Interviewer: What is the target, and where is its site?

Designer: It is a TY-Chap central domain-containing protein from Burkholderiales. The site spans several strands, nearby loops and part of a helix.

Interviewer: The target sequence is: MTTLTTVATTATATEFLLQHLRAEGYQAQTDSDGDIVFRFEGMGYVLCLDADDIQFGKLLLPNVWLIESPQEQQRVLVALDEVNRRIKLVKGHVVRGQVWFCIEMLLLEPQHWTHFLARATRSLAHAASLFASEMHASAE

The starting binder, a 67-residue minibinder, is: SRFEELLRAIKGLLRRGFEAVDALEASGLADPEDVKDVRQSLIDANYTTEMMLYEERKRIAREEAQQ

In silico complex, binder last:
């Protein structure tokens, strides 16, 4: 039975996840919409829970790469295809001229993100690193 | 938005900065600890810029949903 506790469950889960991230050594806080923001190895990550779909959540690595020309956009799409093919669970895509990476999950309860955050964060960092490497190689 | 455009301009300059720091490192002309410090400052500025871009994107999305 999750209906009457869904809103409270999201707020409770957010506090639980913040405490978990802080205990793991992350600088974690909520933003104005209640999403969890934290920093890992110089990059900013956002964990978004969905009060209307409590089992759904996503971990974002936004604004990784600003696309500066049409020629660069073609290279970006090729690099994204390579990353998406090689990195489990990660989806890389373009939003308003910038590259984003995310991992979306369906979990029985949002607190279960504690089991996956470390690996998901490292997978996103790996995807961003591979993307940058592909972009550098294609610049020749 | 004007705000998003300014943030994108900053991010473009930061990319040029990272390229210049890479060249400085490769040159061997600077103390490696100084290069590390400059790179870290760029990393921190880039992080703030990316998070500001993310927040502005959310503000725009909220305004569009209200229309």
């Amino acid at each position: 039975m999750t209906t009457l506790t869904t809103v409270a469950t999201t707020a409770t889960a957010t506090e639980f996840l913040l405490q978990h991230l802080r205990a793991e050594g992350y600088q974690a806080q909520t933003d104005s919409d209640g999403d969890i923001v934290f920093r890992f190895e110089g990059m900013g990550y956002v964990l978004c829970l969905d009060a209307d779909d409590i089992q759904f959540g996503k971990l974002l690595l936004p604004n990784v790469w600003l696309i500066e020309s049409p020629q660069e956009q073609q290279r970006v799409l090729v690099a994204l295809d390579e990353v998406n093919r090689r990195i489990k669970l990660v989806k890389g895509h373009v939003v308003r001229g910038q590259v984003w990476f995310c991992i979306e999950m369906l979990l029985l309860e949002p607190q279960h993100w504690t089991h996956f955050l470390a690996r998901a964060t490292r997978s996103l960092a790996h995807a961003a690193s591979l993307f940058a490497s592909e972009m550098h190689a294609s610049a020749e | 938005s004007r705000f998003e455009e300014l943030l994108r301009a900053i991010k473009g300059l930061l990319r040029r900065g990272f390229e210049a720091v890479d060249a400085l490192e490769a040159s061997g002309l600077a103390d490696p600890e100084d290069v590390k410090d400059v790179r870290q400052s760029l990393i921190d500025a880039n992080y703030t810029t990316e998070m500001m871009l993310y927040e502005e994107r959310k503000r725009i999305a909220r305004e569009e949903a209200q229309q």

What is the evidence?

Designer: All structures and outcomes here are computed predictions, not laboratory measurements. Each trial makes swaps in the template, the best design so far.

Interviewer: The first trial makes R16K and Y47R. Binder R16, on helix 1, forms a salt bridge with target E68, while Y47, on helix 2, rests against target R39, M43 and G44. Does the binder attach better afterwards?

Designer: No, it is predicted to attach far less well, with no reliable pose. Arginine at 47 may be repelled by target R39, but either swap could be responsible.

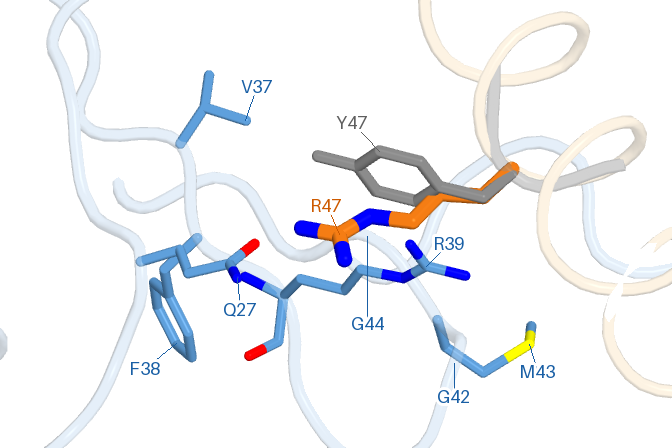
Y47R is overlaid on the earlier pose near target R39, M43 and G44, with the old side chain gray, the new one orange and target residues blue. Only one of the repeated predictions is pictured each time, with dashes for its possible hydrogen bonds; the text follows the consensus of the predictions, so the two can differ.

Interviewer: Next come R15K and E55Y. On helix 1, binder R15 touches target W65, hydrogen-bonds to the L66 backbone and pairs with E68 and E72. On helix 2, binder E55 lies near target D31. Is this bad news for binding?

Designer: No, the prediction is good news, and both swaps enter the template. K15 keeps the arginine's contacts, while Y55 lies against target D31 and hydrogen-bonds to it. Relieving the repulsion between two acids is the likely benefit, though this trial doesn't separate the swaps.

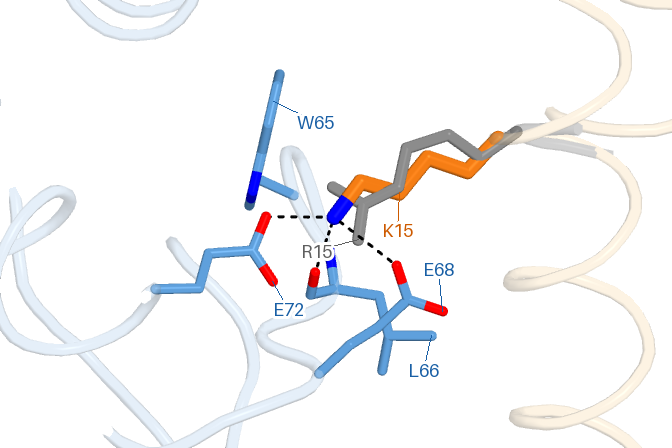
R15K is shown with target W65, L66, E68 and E72.

Interviewer: Binder Y54, on helix 2, nestles among target V46, L60, P62 and W100. Is Y54V predicted to strengthen or weaken binding?

Designer: To weaken it greatly, and the binder finds no convincing position. Valine is hydrophobic too, but probably too short to cover the patch that the ring spans.

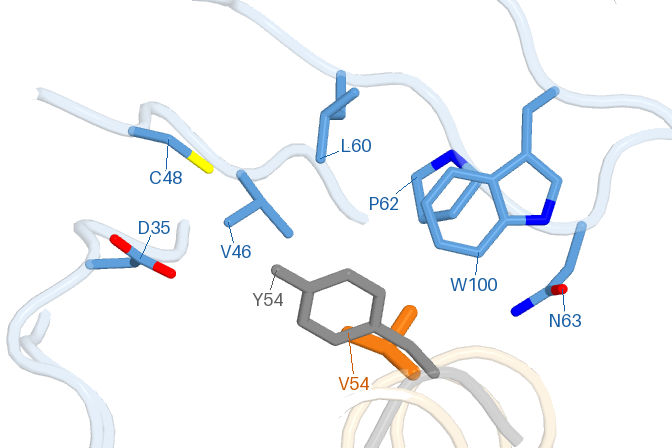
Y54V is shown among target V46, L60, P62 and W100.

Interviewer: Take E4Q with E50M. Binder E4, on helix 1, pairs with target R96. Binder E50, on helix 2, touches target N63 and hydrogen-bonds to it through its own backbone. Does binding improve on the template's?

Designer: No, predicted binding declines sharply, leaving no dependable pose. Glutamine cannot keep the salt bridge, and methionine may fit poorly beside the polar target N63. Their separate costs are unknown.

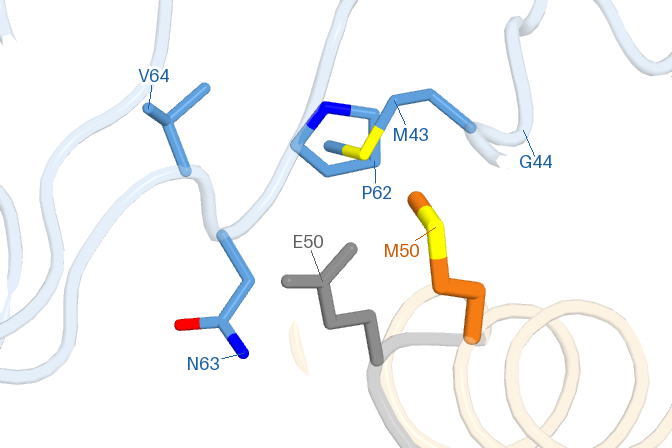
E50M is shown near target G44, P62 and N63.

Interviewer: On helix 2, binder D44 forms a salt bridge with target R39, which binder Y47 also touches. How do D44W and Y47Q together change affinity?

Designer: They are expected to lower it greatly, and the binder's placement becomes uncertain. Removing a charge pair and an aromatic ring at once probably leaves little to hold this part of the site.

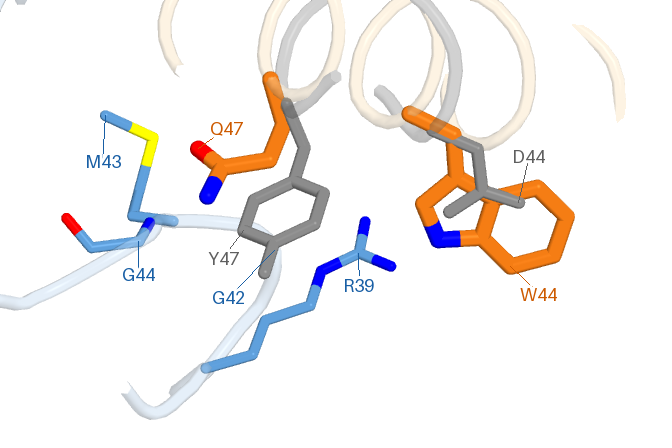
Y47Q and D44W are overlaid on the earlier pose near target R39, G42, M43 and G44.

Interviewer: Now K15R with Y54M. Binder K15 pairs with target E68 and E72, and binder Y54 covers the hydrophobic patch. Does this attach better?

Designer: No, modelled attachment is far poorer, with no settled pose. Arginine makes the same contacts as lysine in the starting design, so suspicion falls on Y54M. A flexible methionine may be a poor substitute for a broad, flat ring.

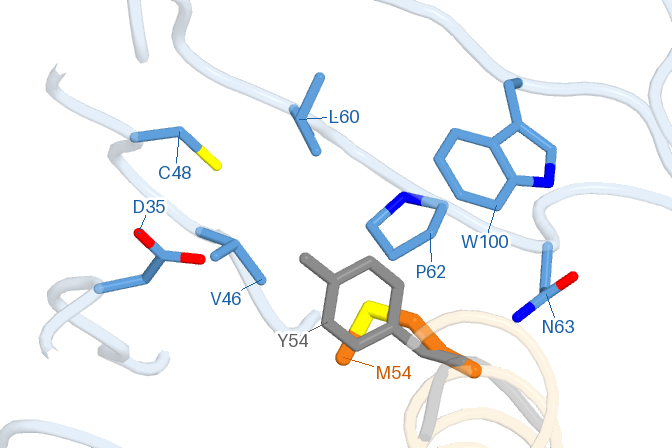
Y54M is overlaid on the earlier pose among target V46, L60, P62 and W100.

Interviewer: K15R returns, facing those same glutamates, with Y55Q replacing the ring against target D31. Is that bad news for binding?

Designer: Neither good nor bad in the prediction, so the template stays. R15 keeps the lysine's contacts, Q55 hydrogen-bonds to target D31, and binder Y54 gains a hydrogen bond to target D35. This variant differs from the start only at 55, suggesting that losing the acid there matters more than gaining a ring.

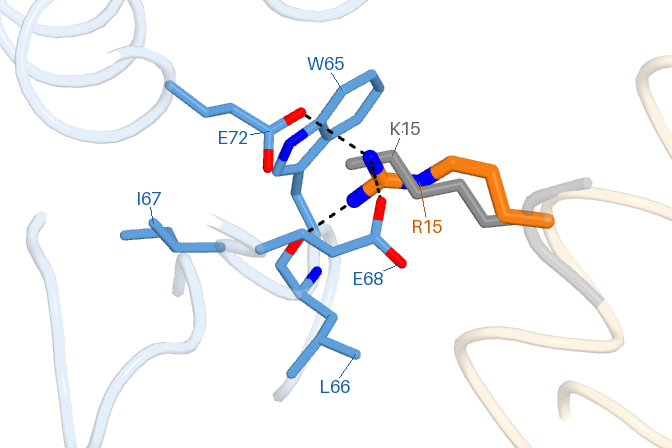
K15R is shown with target W65, L66, E68 and E72.

Interviewer: Binder E4 pairs with target R96, and binder K58, on helix 2, forms salt bridges with target D31, D33 and D35. Should E4D with K58Q strengthen or weaken binding?

Designer: They are predicted to weaken it severely. D4 holds no lasting contact, Q58 only grazes target W100, and binder K15 no longer lies snugly against target E68. Aspartate is probably too short, and glutamine lacks the charge that suits an acidic cluster. Either could dominate.

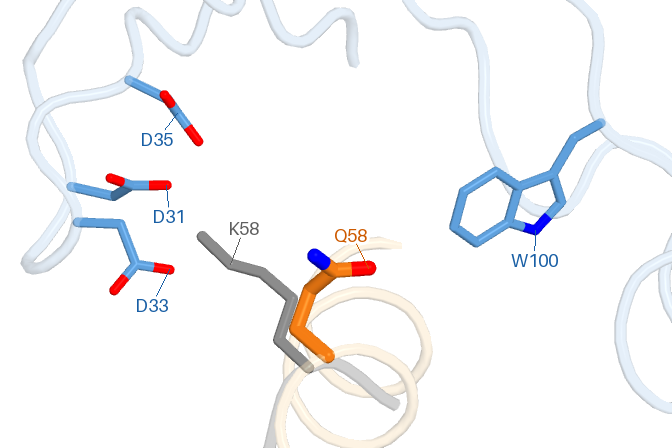
K58Q is shown with target D31, D33, D35 and W100.

Interviewer: K58Y alone replaces the lysine facing those aspartates. Is binding improved over the template?

Designer: No, computed binding falls steeply, and no trustworthy pose emerges. This single swap points to the lysine's positive charge as important, since tyrosine can offer a hydrogen bond but no salt bridge.

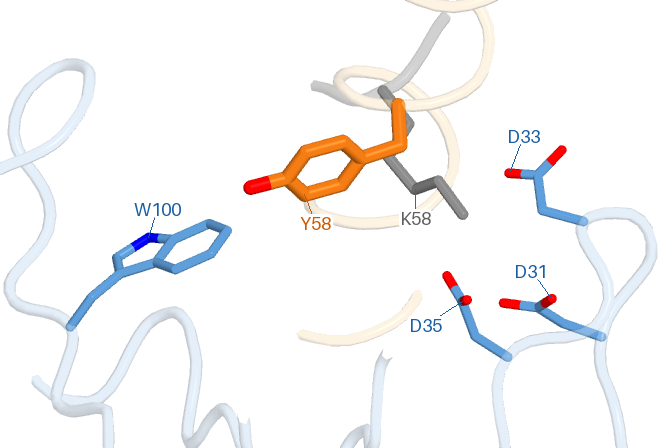
K58Y is overlaid on the earlier pose near target D31, D33 and D35.

Interviewer: Binder M51, on helix 2, lies over target G44. What does M51N do to affinity?

Designer: It lowers predicted affinity greatly, leaving the pose unresolved. Glycine has no side chain, so a long, nonpolar methionine can settle close to its backbone. Asparagine is probably too short and polar for that.

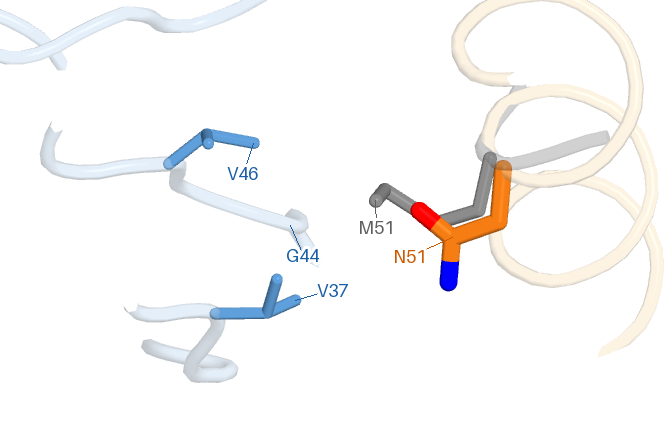
M51N is overlaid on the earlier pose near target V37, G44 and V46.

Interviewer: Binder L53, on helix 2, just brushes target N63 and Q98. After L53P, does the binder attach better?

Designer: No, it is expected to attach far less well, and it has no clear placement. Such light contacts hardly explain that. Proline lacks the backbone hydrogen that a helix needs, so it probably distorts helix 2.

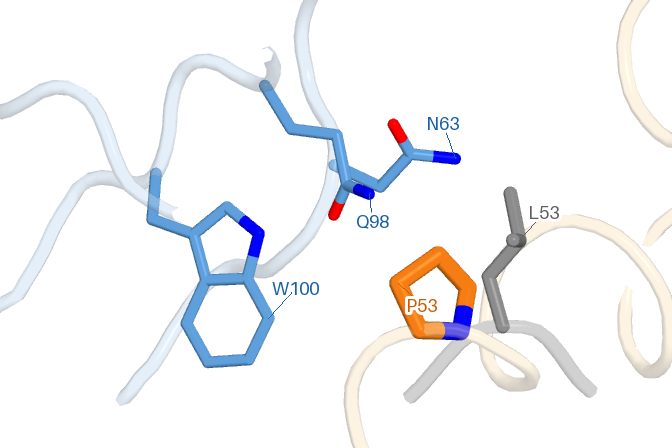
L53P is shown near target N63, Q98 and W100.

Interviewer: On helix 1, binder K11 hydrogen-bonds to the target's N63 backbone and touches its W65, L66 and Q98. Is K11Y bad news for binding?

Designer: Yes, predicted binding is worse. Y11 keeps the hydrogen bond and the contact with target L66, but loses target W65 and Q98. A rigid ring may follow this surface less well than lysine, and new contacts from binder E50 and L53 apparently don't compensate.

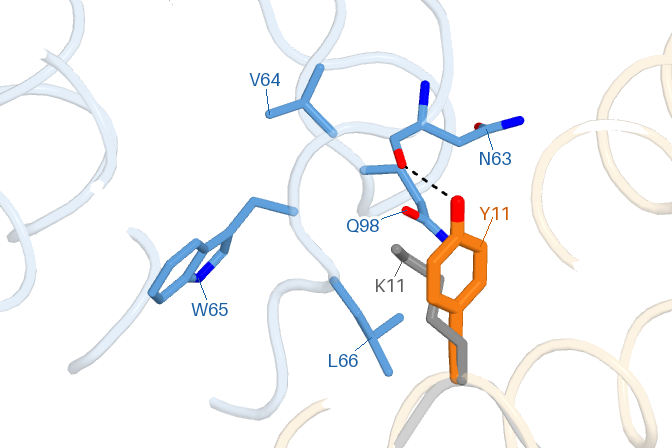
K11Y is shown with target N63, W65, L66 and Q98.

Interviewer: Binder R8, on helix 1, leans on target L66 and hydrogen-bonds to the backbone of target R96. Is R8V predicted to strengthen or weaken binding?

Designer: To strengthen it, so V8 joins the template. Valine loses the hydrogen bond but still touches target L66. Binder K11 gains a hydrogen bond to target Q98, and binder L53 settles against target N63 and Q98, though binder R57 leaves target V95. A compact, uncharged residue may sit more easily near the positive target R96.

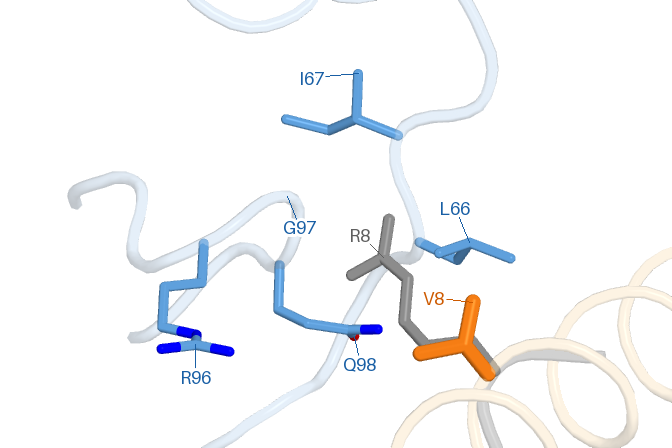
R8V is shown with target L66, R96 and Q98.

Interviewer: Y47D replaces the ring lying against target R39, M43 and G44. Compared with the template, does binding improve?

Designer: No, modelled binding declines drastically, without a credible pose. Aspartate could in principle pair with target R39, so the ring's broad contact seems to matter more here than a complementary charge.

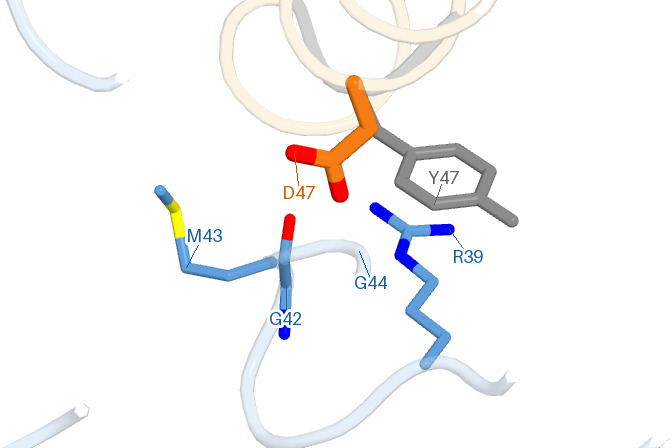
Y47D is overlaid on the earlier pose near target R39, M43 and G44.

Interviewer: Consider E50S with R57I. Binder E50 contacts target N63. Binder R57, on helix 2, hydrogen-bonds to the backbones of target V95 and R96, and lies against that like-charged arginine. How does affinity change?

Designer: Predicted affinity rises, and the template takes both swaps. S50 keeps its backbone hydrogen bond to target N63 and adds one to that residue's backbone. I57 rests on target R96 and W100, and binder I60 also reaches R96, though binder K11 loses target L66 and Q98. Trading repulsion for nonpolar contact may help, as may the smaller residue at 50.

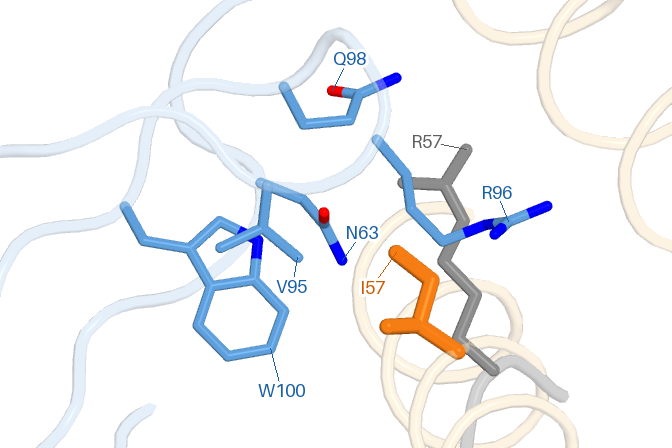
R57I is shown with target V95, R96 and W100.

Interviewer: Binder S50 now has those hydrogen bonds with target N63. Does the binder attach better after S50A?

Designer: No, it is predicted to attach about as before, and serine stays. Alanine keeps only the bond made by its own backbone, while binder K11 regains target L66. The serine hydroxyl therefore seems dispensable.

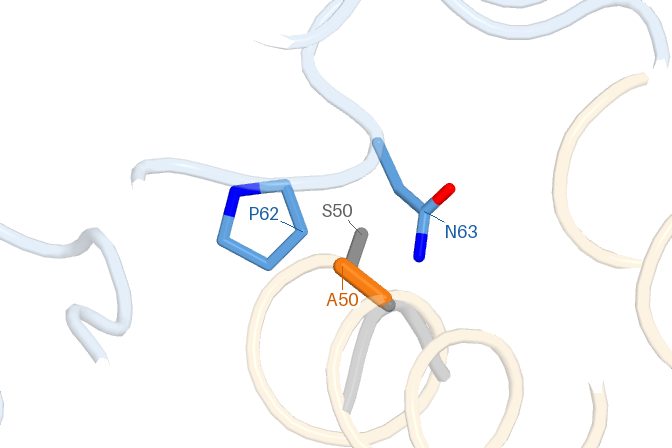
S50A is shown beside target P62 and N63.

Interviewer: Next are K15F and Y55R. Binder K15 engages target W65, L66, E68 and E72, and binder Y55 meets target D31. Is this bad news for binding?

Designer: Yes, the computed binding is weaker. F15 touches target W65 and L66 but loses the salt bridges and hydrogen bond. R55 finds no stable partner, despite the nearby acid. Losses at either position could explain the decline.

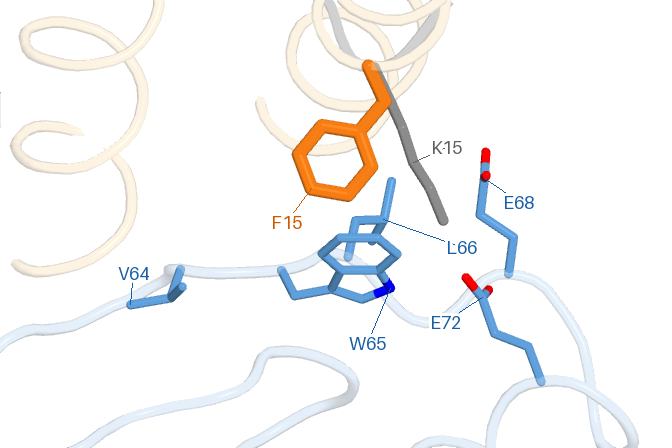
K15F is shown with target W65, L66, E68 and E72.

Interviewer: Binder I43, on helix 2, touches target G42, and binder Y55 hydrogen-bonds to target D31. Should I43V with Y55F strengthen or weaken binding?

Designer: Neither; predicted binding stays about the same, and the template is unchanged. V43 still touches target G42, while F55 lies against target D31 and V37. The tyrosine's hydrogen bond appears optional.

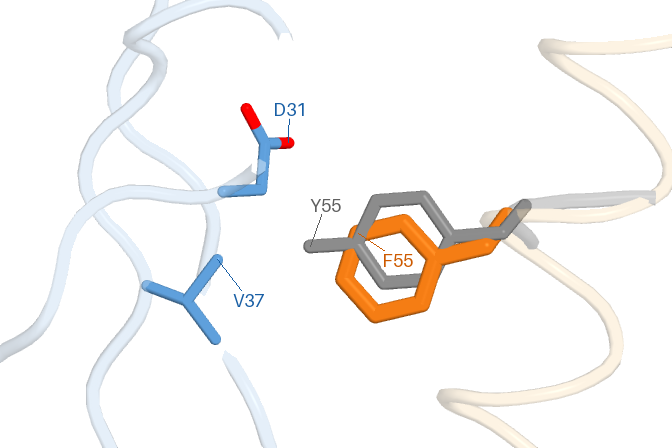
Y55F is shown with target D31 and V37.

Interviewer: Which design is best overall?

Designer: The one carrying R8V, R15K, E50S, E55Y and R57I. It has a confidently modelled interface and is predicted to bind far better than the start.

Its sequence is: SRFEELLVAIKGLLKRGFEAVDALEASGLADPEDVKDVRQSLIDANYTTSMMLYYEIKRIAREEAQQ

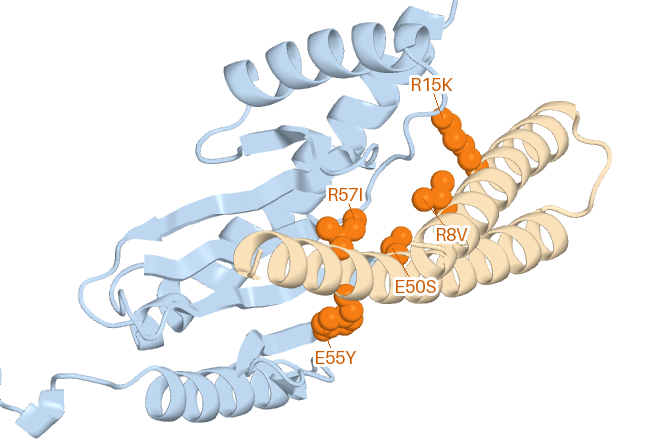
The final complex is shown with the target pale blue, the binder pale orange and side chains that differ from the start as orange spheres.

Interviewer: What does this target want from a binder?

Designer: On helix 2, the predictions favor aromatic Y47 against target R39, M43 and G44, nonpolar M51 over target G44, aromatic Y54 on the hydrophobic patch, and positive K58 at the target's aspartates. They also favor an uncharged residue at 55 and, as a pair, a small residue at 50 with isoleucine at 57.

On helix 1, they favor compact V8 against target L66 and lysine over tyrosine at 11. Paired swaps suggest, less firmly, keeping E4 for target R96 and lysine or arginine at 15 for target E68 and E72.

They argue against shrinking the aromatic anchors, neutralizing binder K58, putting proline in helix 2, or placing like charges beside target D31 and R96.